# A minibinder on the helical face of a stress responsive protein

The surface covered by this binder was mostly helical, with acidic side chains toward one end, basic ones toward the other and a few strand residues along its edge. It belonged to the target, a stress responsive protein from Eubacteriales. The binder, 84 residues long, met it with its second and third helices and its C-terminal tail.

Target sequence: MIKHVVCQKFADKQDAQQAAEMLRALVGVIPSLKSMEVGIDFLGSERSYDLVLIAEFENEEGLHAYDAHPAHGEVRKFIRAHRTGTVSVDFYC

Starting binder: GIEEARRLYRKLAALVRKIKRVFAEEGRDDDVADEFSEEAFSIFEEADAYLAEAIREGVPGARRLRRRLKRLLREAFKLLRDAV

Here is the predicted structure of the unmutated complex.
């Protein structure tokens, strides 16, 4: 199993809400995406990001399929157009 | 078969070299990276299907080539790195 964890930061916090909705909608659309949890940050500290996703895949090929999927590509285009920062960790579990 | 998988492996290897060259010369462009990501996975998926069949048929070398194919895909995605 692999977990894919991404934090995103936005200048306009409504864009974080929109991104969360778009990300959650991928469940059941992308076959390799086993689960997705999306959270909106409540603390707003100096080092806080605005959104976190935690996605699960069976293996690396599943993550790559997700990355290459057209539905994910549409979400990526929205996020890329509005984000001001991103960090990620991909790990075996 | 395995001959098709070997051809596709070479195609993916050439794509990885192209990605490196393009990014070195022109810098990383997000739209170009997205196009490369789609192409890389498409080549992998077709090659992997041939290799899965070859492995079921007991074709010598098919398992080794599949492992090499997966490592090559990982190399491509390290360069392209934008899964949201």
């Amino acid at each position: 199993m692999i977990k894919h964890v991404v934090c995103q930061k936005f200048a306009d916090k409504q864009d974080a809400q929109q991104a969360a909705e778009m990300l959650r909608a991928l469940v059941g659309v992308i076959p390799s995406l086993k689960s997705m949890e999306v959270g909106i940050d409540f603390l707003g500290s100096e080092r806080s990001y605005d959104l976190v996703l935690i996605a699960e895949f069976e293996n690396e090929e599943g993550l790559h399929a997700y990355d290459a999927h057209p539905a994910h590509g549409e979400v990526r285009k929205f996020i890329r157009a509005h984000r001001t920062g991103t960090v990620s960790v991909d790990f075996y579990c | 078969g395995i001959e098709e998988a070997r051809r596709l492996y070479r195609k993916l290897a050439a794509l990885v070299r192209k990605i490196k060259r393009v990014f070195a010369e022109e810098g990383r462009d997000d739209d170009v990276a997205d196009e490369f990501s789609e192409e890389a996975f498409s080549i992998f998926e077709e090659a992997d299907a041939y290799l899965a069949e070859a492995i079921r048929e007991g074709v010598p070398g098919a398992r080794r080539l599949r492992r090499r194919l997966k490592r090559l895909l990982r190399e491509a995605f390290k360069l392209l790195r934008d899964a949201v």

Nothing here was measured: every structure and every binding outcome was a computed prediction. Each mutant carried one or two swaps in the binder and was compared with the parent sequence, meaning the best design up to that point.

## The central helical contact

The first mutant combined F41L and F77H. Binder F41, on helix 2, had rested against target H64, A65 and A68, and binder F77, on helix 3, against target H64 and D67. In simulations of the complex, this variant was predicted to bind less favorably than the parent sequence, and it was dropped. No reliable placement on the target emerged, so its contacts could not be read. Shrinking one side chain and making the other polar may have weakened a shared nonpolar patch, but this mutant could not separate the two effects.

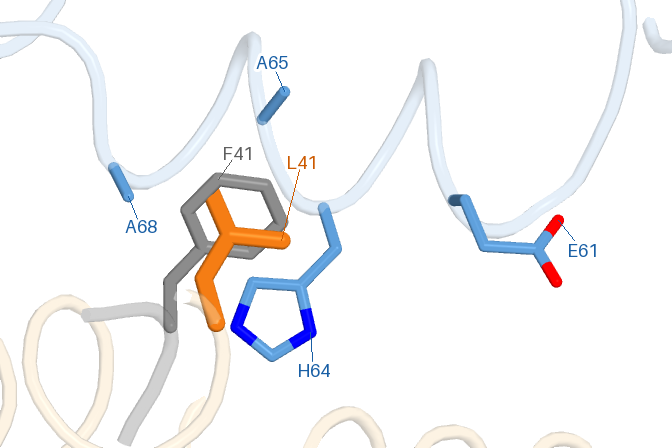
The F41L swap beside target E61, H64, A65 and A68, with the old side chain in gray, the new one in orange and target residues in blue. In every panel, a dashed line is a polar contact in that particular model; the description keeps to bonds found in a majority of the models.

Next came S37R and L73T. Binder S37, on helix 2, had only grazed target D67 and A68, while binder L73, on helix 3, lay against target H64. With both swaps, the binder was predicted to hold the target more tightly, and this became the parent sequence. T73 kept the H64 contact, and R37 reached across target D67, A68 and R76. Elsewhere, binder D31 gained a salt bridge to target K77. Arginine's length and charge plausibly suited the acidic D67, despite the nearby positive charges of target R76 and R80, though neither swap could be credited alone.

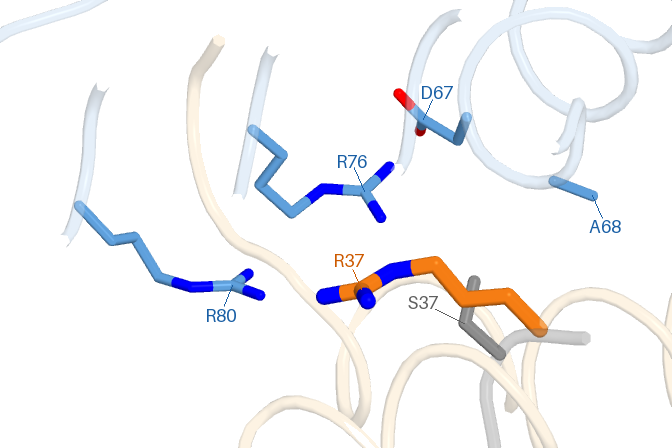
The S37R swap with target D67, A68, R76 and R80.

## The tail and the edges of the site

R81S changed a residue in the binder's tail that had no lasting contact with the target. The computed consequence was strengthened binding, and the swap was carried forward. Serine made no lasting contact either, but the backbone of neighboring binder D82 gained a hydrogen bond to target R83. Direct contacts did not explain the gain; the tail may have settled differently, or benefited from carrying less positive charge near the target's arginines.

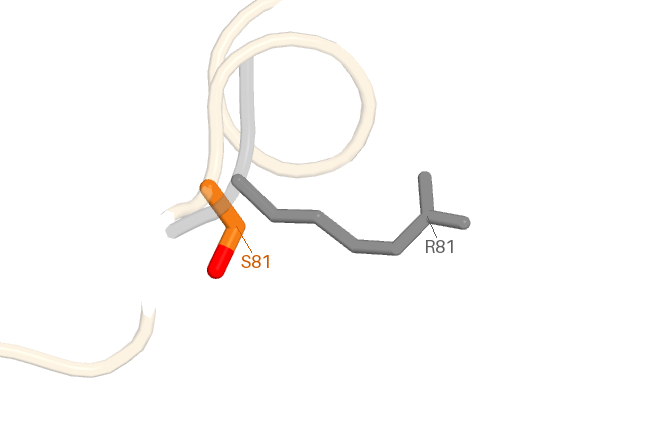
The R81S swap, with no target residue near enough to be drawn.

R28K and E38Q were made together. Binder R28, in a loop, had sat near the like charge of target R80, and binder E38, on helix 2, had brushed target A68 and P70. In the modelled complex, the variant bound about as favorably as the parent sequence, which was retained. K28 had no persistent partner, and Q38 touched the same residues just as lightly. Both positions seemed peripheral.

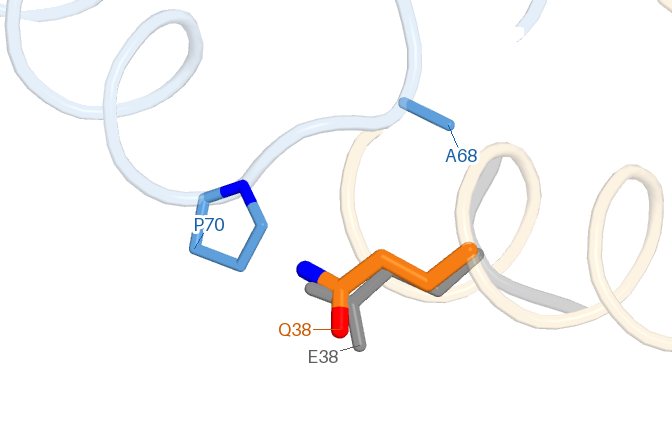
The E38Q swap with target A68 and P70.

## Helix 2 and the charged surface

The following mutant paired R37Q with A83G. Binder R37 had lain across target D67, A68 and R76, forming a salt bridge with D67, and the backbone of binder A83 had hydrogen-bonded to target Q8 and R83. With these swaps, the binder was expected to bind less tightly, and they were discarded. Q37 traded the salt bridge for a hydrogen bond to the D67 backbone and no longer reached R76, while G83 kept only the Q8 bond. Either the lost charge pair or a more flexible tail could have been responsible.

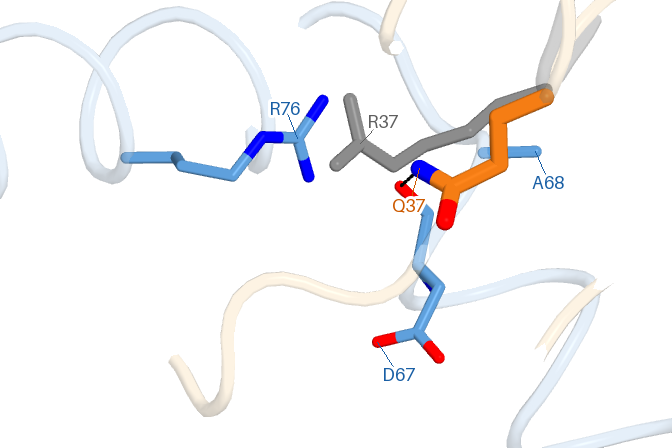
The R37Q swap with target D67, A68 and R76.

D34W and F44H both altered helix 2. Binder D34 had formed salt bridges with target R76 and K77, and binder F44 had leaned on target E61. The predicted consequence was weakened binding, so the parent sequence stood. W34 lay against target A68 and G73, and H44 still touched E61. The tryptophan's new packing may have been a poor exchange for an acid facing basic residues, although the smaller, more polar ring at 44 could also have contributed.

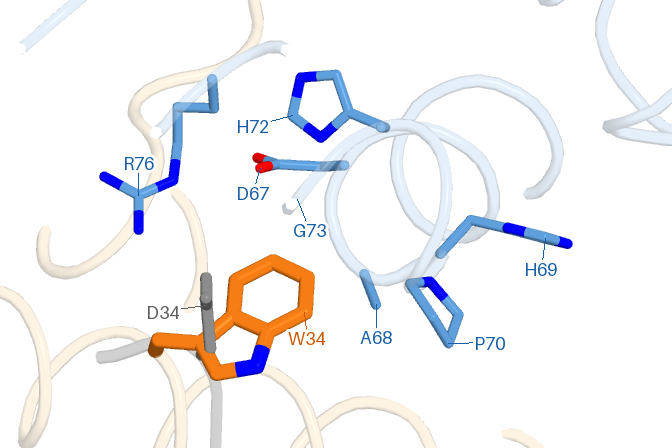
The D34W swap with target D67, A68, H69, P70, H72, G73 and R76.

## Helix 1 and the tail

R7E reversed a charge on binder helix 1, at a position with no sustained target contact. In simulations, the variant was predicted to bind about as favorably as the parent sequence, and it was not adopted. Glutamate found no partner either, suggesting that charge mattered little this far from the interface.

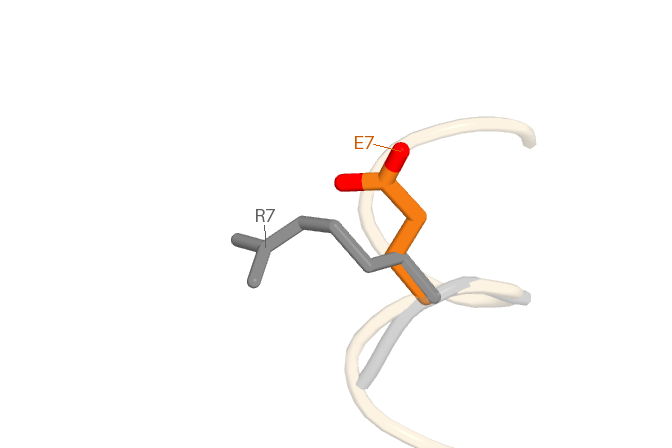
The R7E swap, with no target residue within drawing range.

D82S altered the tail where binder D82 had packed against target R76 and R80, formed salt bridges with both and with target R83, and bonded to R83 through its backbone. With serine there, the binder was predicted to bind about as tightly, and the parent sequence stayed. S82 lost the salt bridges but kept the R76 contact and the backbone bond, while binder V84 gained packing against target I79. A short polar residue that preserved the backbone's position was apparently enough.

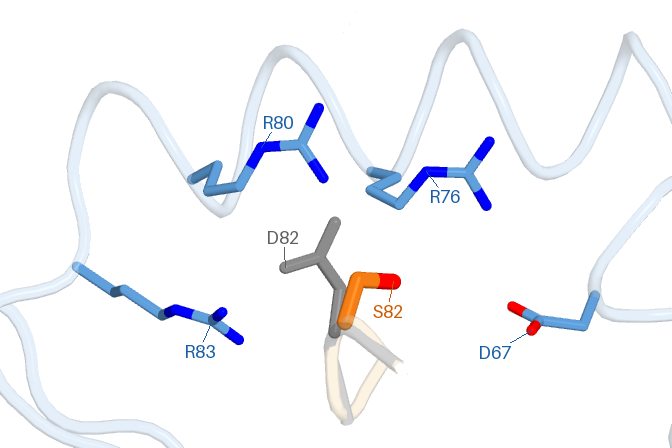
The D82S swap with target D67, R76, R80 and R83.

## The aromatic residues of helix 2

F41Y added a hydroxyl to the binder ring that covered target H64, A65 and A68. The modelled consequence was essentially preserved binding, and the swap was not taken up. Tyrosine covered the same residues, and its hydroxyl seemed neither to help nor to interfere.

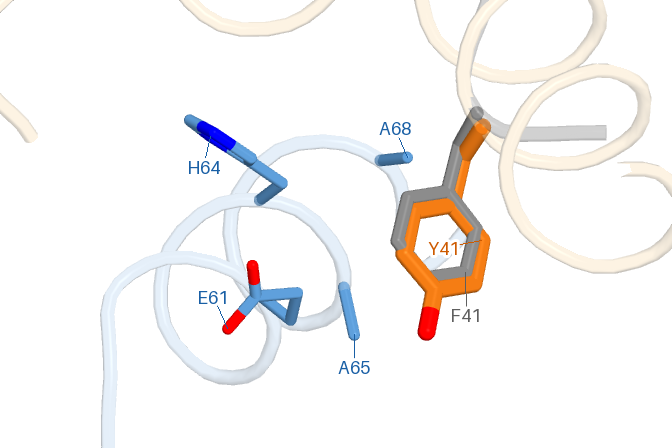
The F41Y swap with target E61, H64, A65 and A68.

F41L was then made alone, replacing the ring over that same target patch with a branched aliphatic chain. In the computed complex, the variant bound about as favorably as the parent sequence, which again remained. Leucine maintained the packing on target H64, A65 and A68, so an aromatic ring appeared unnecessary. This cast suspicion on F77H in the first mutant, although the parent sequence had changed since then.

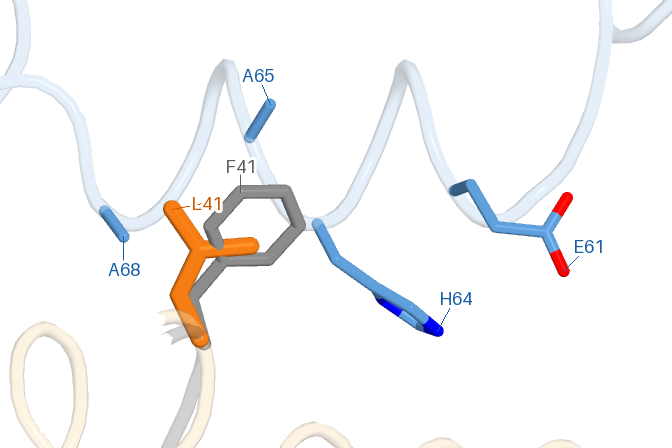
The F41L swap with target E61, H64, A65 and A68.

F44L made the same substitution one helical turn along, where binder F44 had rested on target E61. With leucine at 44, the binder was predicted to bind less tightly, and the swap was rejected. L44 touched target H64 instead of E61, and binder R37 lost its contact with target A68. A large, flat ring probably covered the glutamate's side chain and seated the helix better than leucine could.

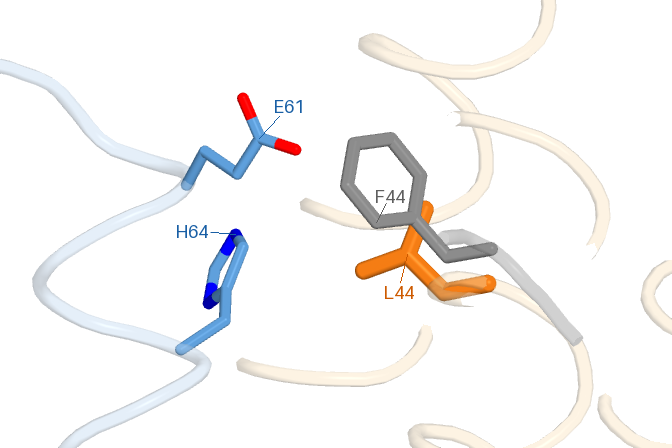
The F44L swap with target E61 and H64.

## Around the target's arginines and D67

D82Q lengthened and neutralized the binder residue that had paired with target R76, R80 and R83. The computed consequence was weakened binding, and the parent sequence was kept. Q82 still lay against R76 and R80 and hydrogen-bonded to R80, but both the salt bridges and the backbone bond to R83 were gone. Since neutral serine had been tolerated, lost charge alone was an unlikely explanation. The longer side chain may have displaced the tail's backbone.

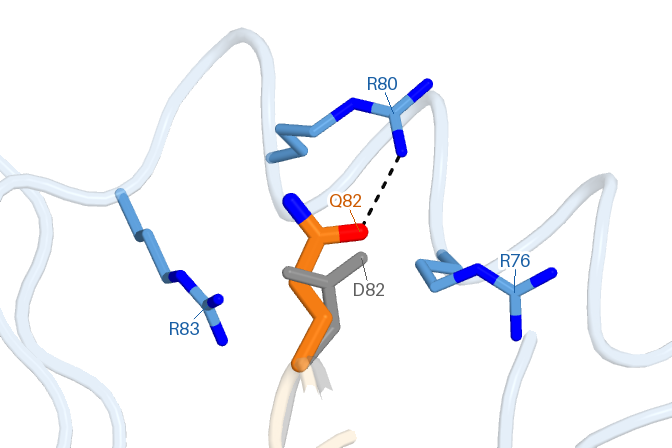
The D82Q swap with target R76, R80 and R83.

R37Y replaced the binder arginine that had spanned target D67, A68 and R76 and paired with the charge of D67. In simulations, this variant was predicted to bind far less favorably than the parent sequence, and it was set aside. Y37 hydrogen-bonded to D67 and touched D67 and A68, but lost the salt bridge and the reach to R76. Binder T73 also lost contact with target H64. Together with the glutamine mutant, this suggested that a neutral hydrogen bond could not replace a long, flexible, positive side chain here.

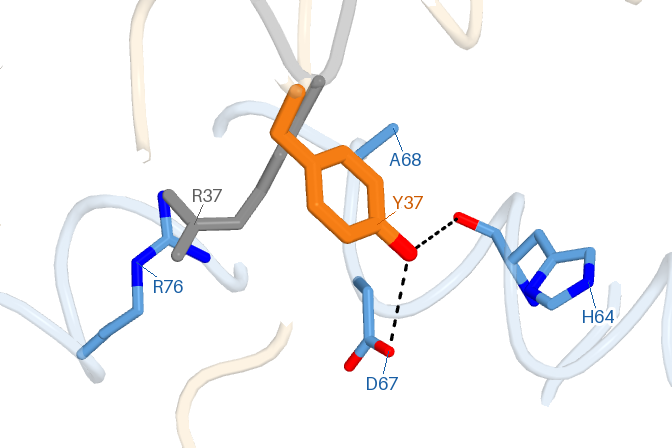
The R37Y swap with target H64, D67, A68 and R76.

## Helix 2 and the tail, from end to end

F41M put a flexible chain where the binder's phenylalanine had met target H64, A65 and A68. With methionine, the binder was expected to bind about as tightly, leaving the parent sequence in place. M41 made the same contacts. Like tyrosine and leucine, it seemed to supply all the nonpolar bulk this shallow patch needed.

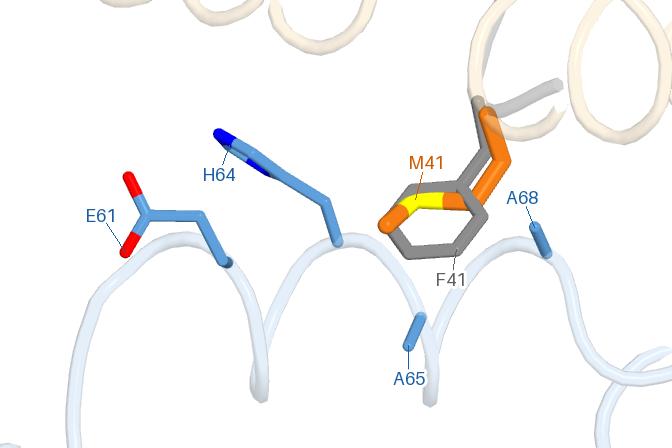
The F41M swap with target E61, H64, A65 and A68.

D30Y and A83W came as a pair. Binder D30, early in helix 2, had packed against target R80 and formed a salt bridge with it, and the backbone of binder A83 had bonded to target Q8 and R83. The predicted consequence was weakened binding, and neither swap was kept. Y30 stayed against R80 with a hydrogen bond in place of the salt bridge, while W83 lost the Q8 bond and gained no packing. The missing charge, crowding of the tail, or both may have been the cause.

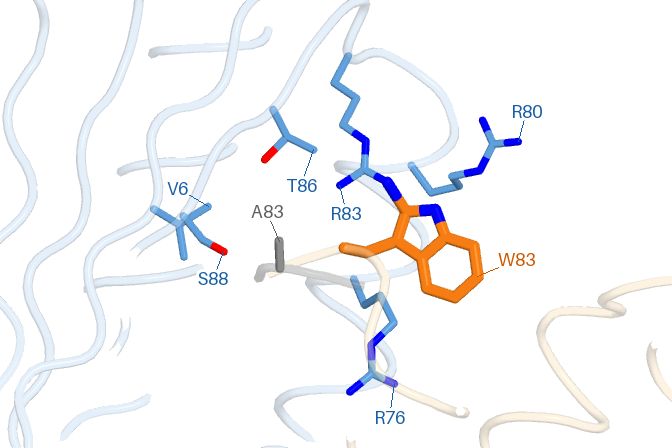
The A83W swap with target V6, R76, R80, R83, T86 and S88.

Another mutant joined F41L with F44Y. The two binder phenylalanines had covered target H64, A65 and A68, and target E61, respectively. In the modelled complex, the variant bound about as favorably as the parent sequence and did not replace it. L41 kept its patch, and Y44 stayed on E61 while adding a hydrogen bond to it. That bond brought no evident gain, but the result fitted a preference for a six-membered aromatic ring at 44.

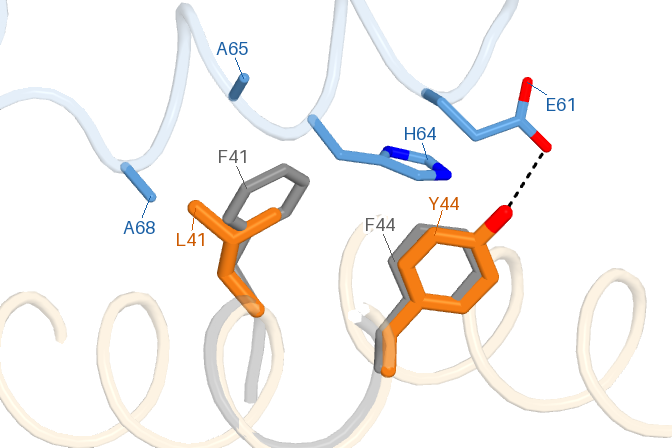
The F41L and F44Y swaps with target E61, H64, A65 and A68.

## Helix 3 and the C-terminus

F77I was combined with D82A. Binder F77 had lain across target H64, D67 and A68, and binder D82 had engaged target R76, R80 and R83. With these swaps, the binder was predicted to bind far less tightly, and both were dropped. I77 touched only H64. A82 left the arginines, and the backbones of binder residues 82 and 83 bonded to target D67 instead. Reduced coverage of the central patch and a rearranged tail were both plausible causes, and their shares could not be separated.

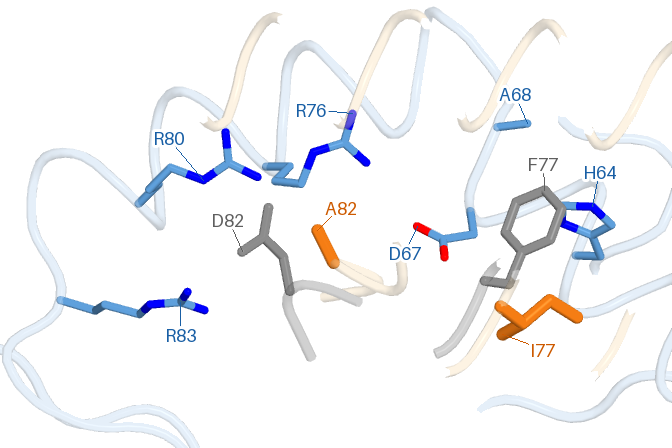
The F77I and D82A swaps with target H64, D67, A68, R76, R80 and R83.

V84T altered the binder's C-terminal residue. Valine had packed against target H72 and R76, with backbone hydrogen bonds to target H4, Y66 and H72. The computed consequence was strengthened binding, and this mutant became the parent sequence. T84 lost the H4 bond but kept the backbone bonds to Y66 and H72, added a side-chain hydrogen bond to H72, and packed against target R76 and I79. Threonine has nearly valine's shape, so it probably fitted the same space while offering a hydroxyl to the histidine.

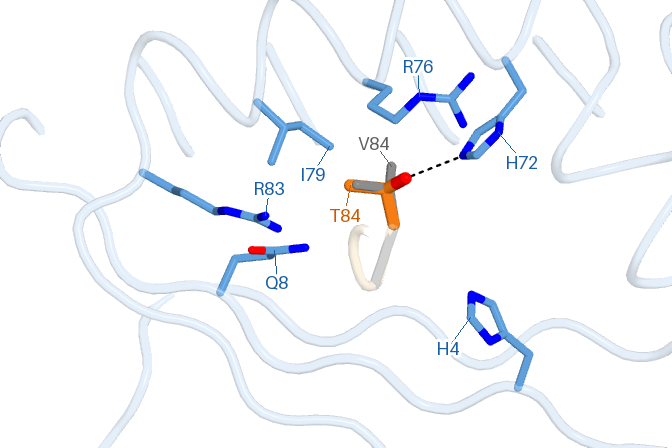
The V84T swap with target H4, Q8, H72, R76, I79 and R83.

## The whole interface

The best design carried S37R, L73T, R81S and V84T. It was predicted to bind far better than the starting binder, with a confidently modelled interface.

Final binder: GIEEARRLYRKLAALVRKIKRVFAEEGRDDDVADEFREEAFSIFEEADAYLAEAIREGVPGARRLRRRLKRLTREAFKLLSDAT

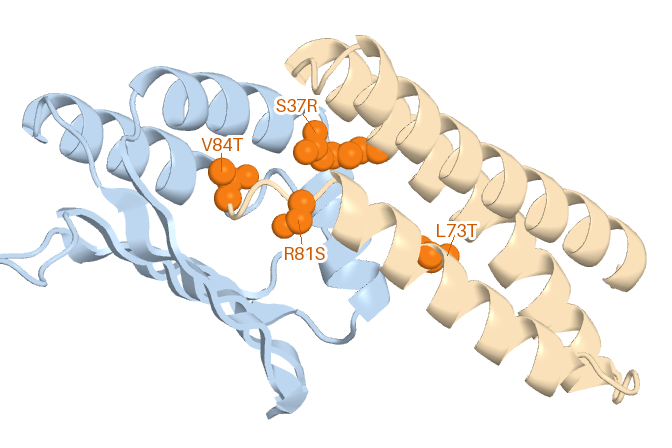
The final complex, with the target in pale blue, the binder in pale orange and the side chains that differ from the start as orange spheres.

At the center of this target, the predictions favored arginine at binder position 37, opposite target D67, and nonpolar cover over target H64, A65 and A68. Phenylalanine, tyrosine, leucine and methionine all served at binder 41, whereas binder 44 preferred phenylalanine or tyrosine against target E61. Phenylalanine was the safest choice at binder 77, though it was only ever replaced alongside another swap.

Around that center, the favored design matched charges. Binder D30, D31 and D34 faced target R80, K77 and R76, respectively, while binder K70 and R74 paired with target E61 and E60. None of these was tested by a single swap.

In the tail, the predictions favored serine over arginine at 81, a short polar residue at 82, alanine left in place at 83, and threonine at 84 to bond with target H72. They argued most directly against tyrosine at 37, leucine at 44 and glutamine at 82. Less certainly, because the evidence came from paired swaps, they also discouraged replacing the acids at 30 and 34 with large rings, or putting glycine or tryptophan at 83.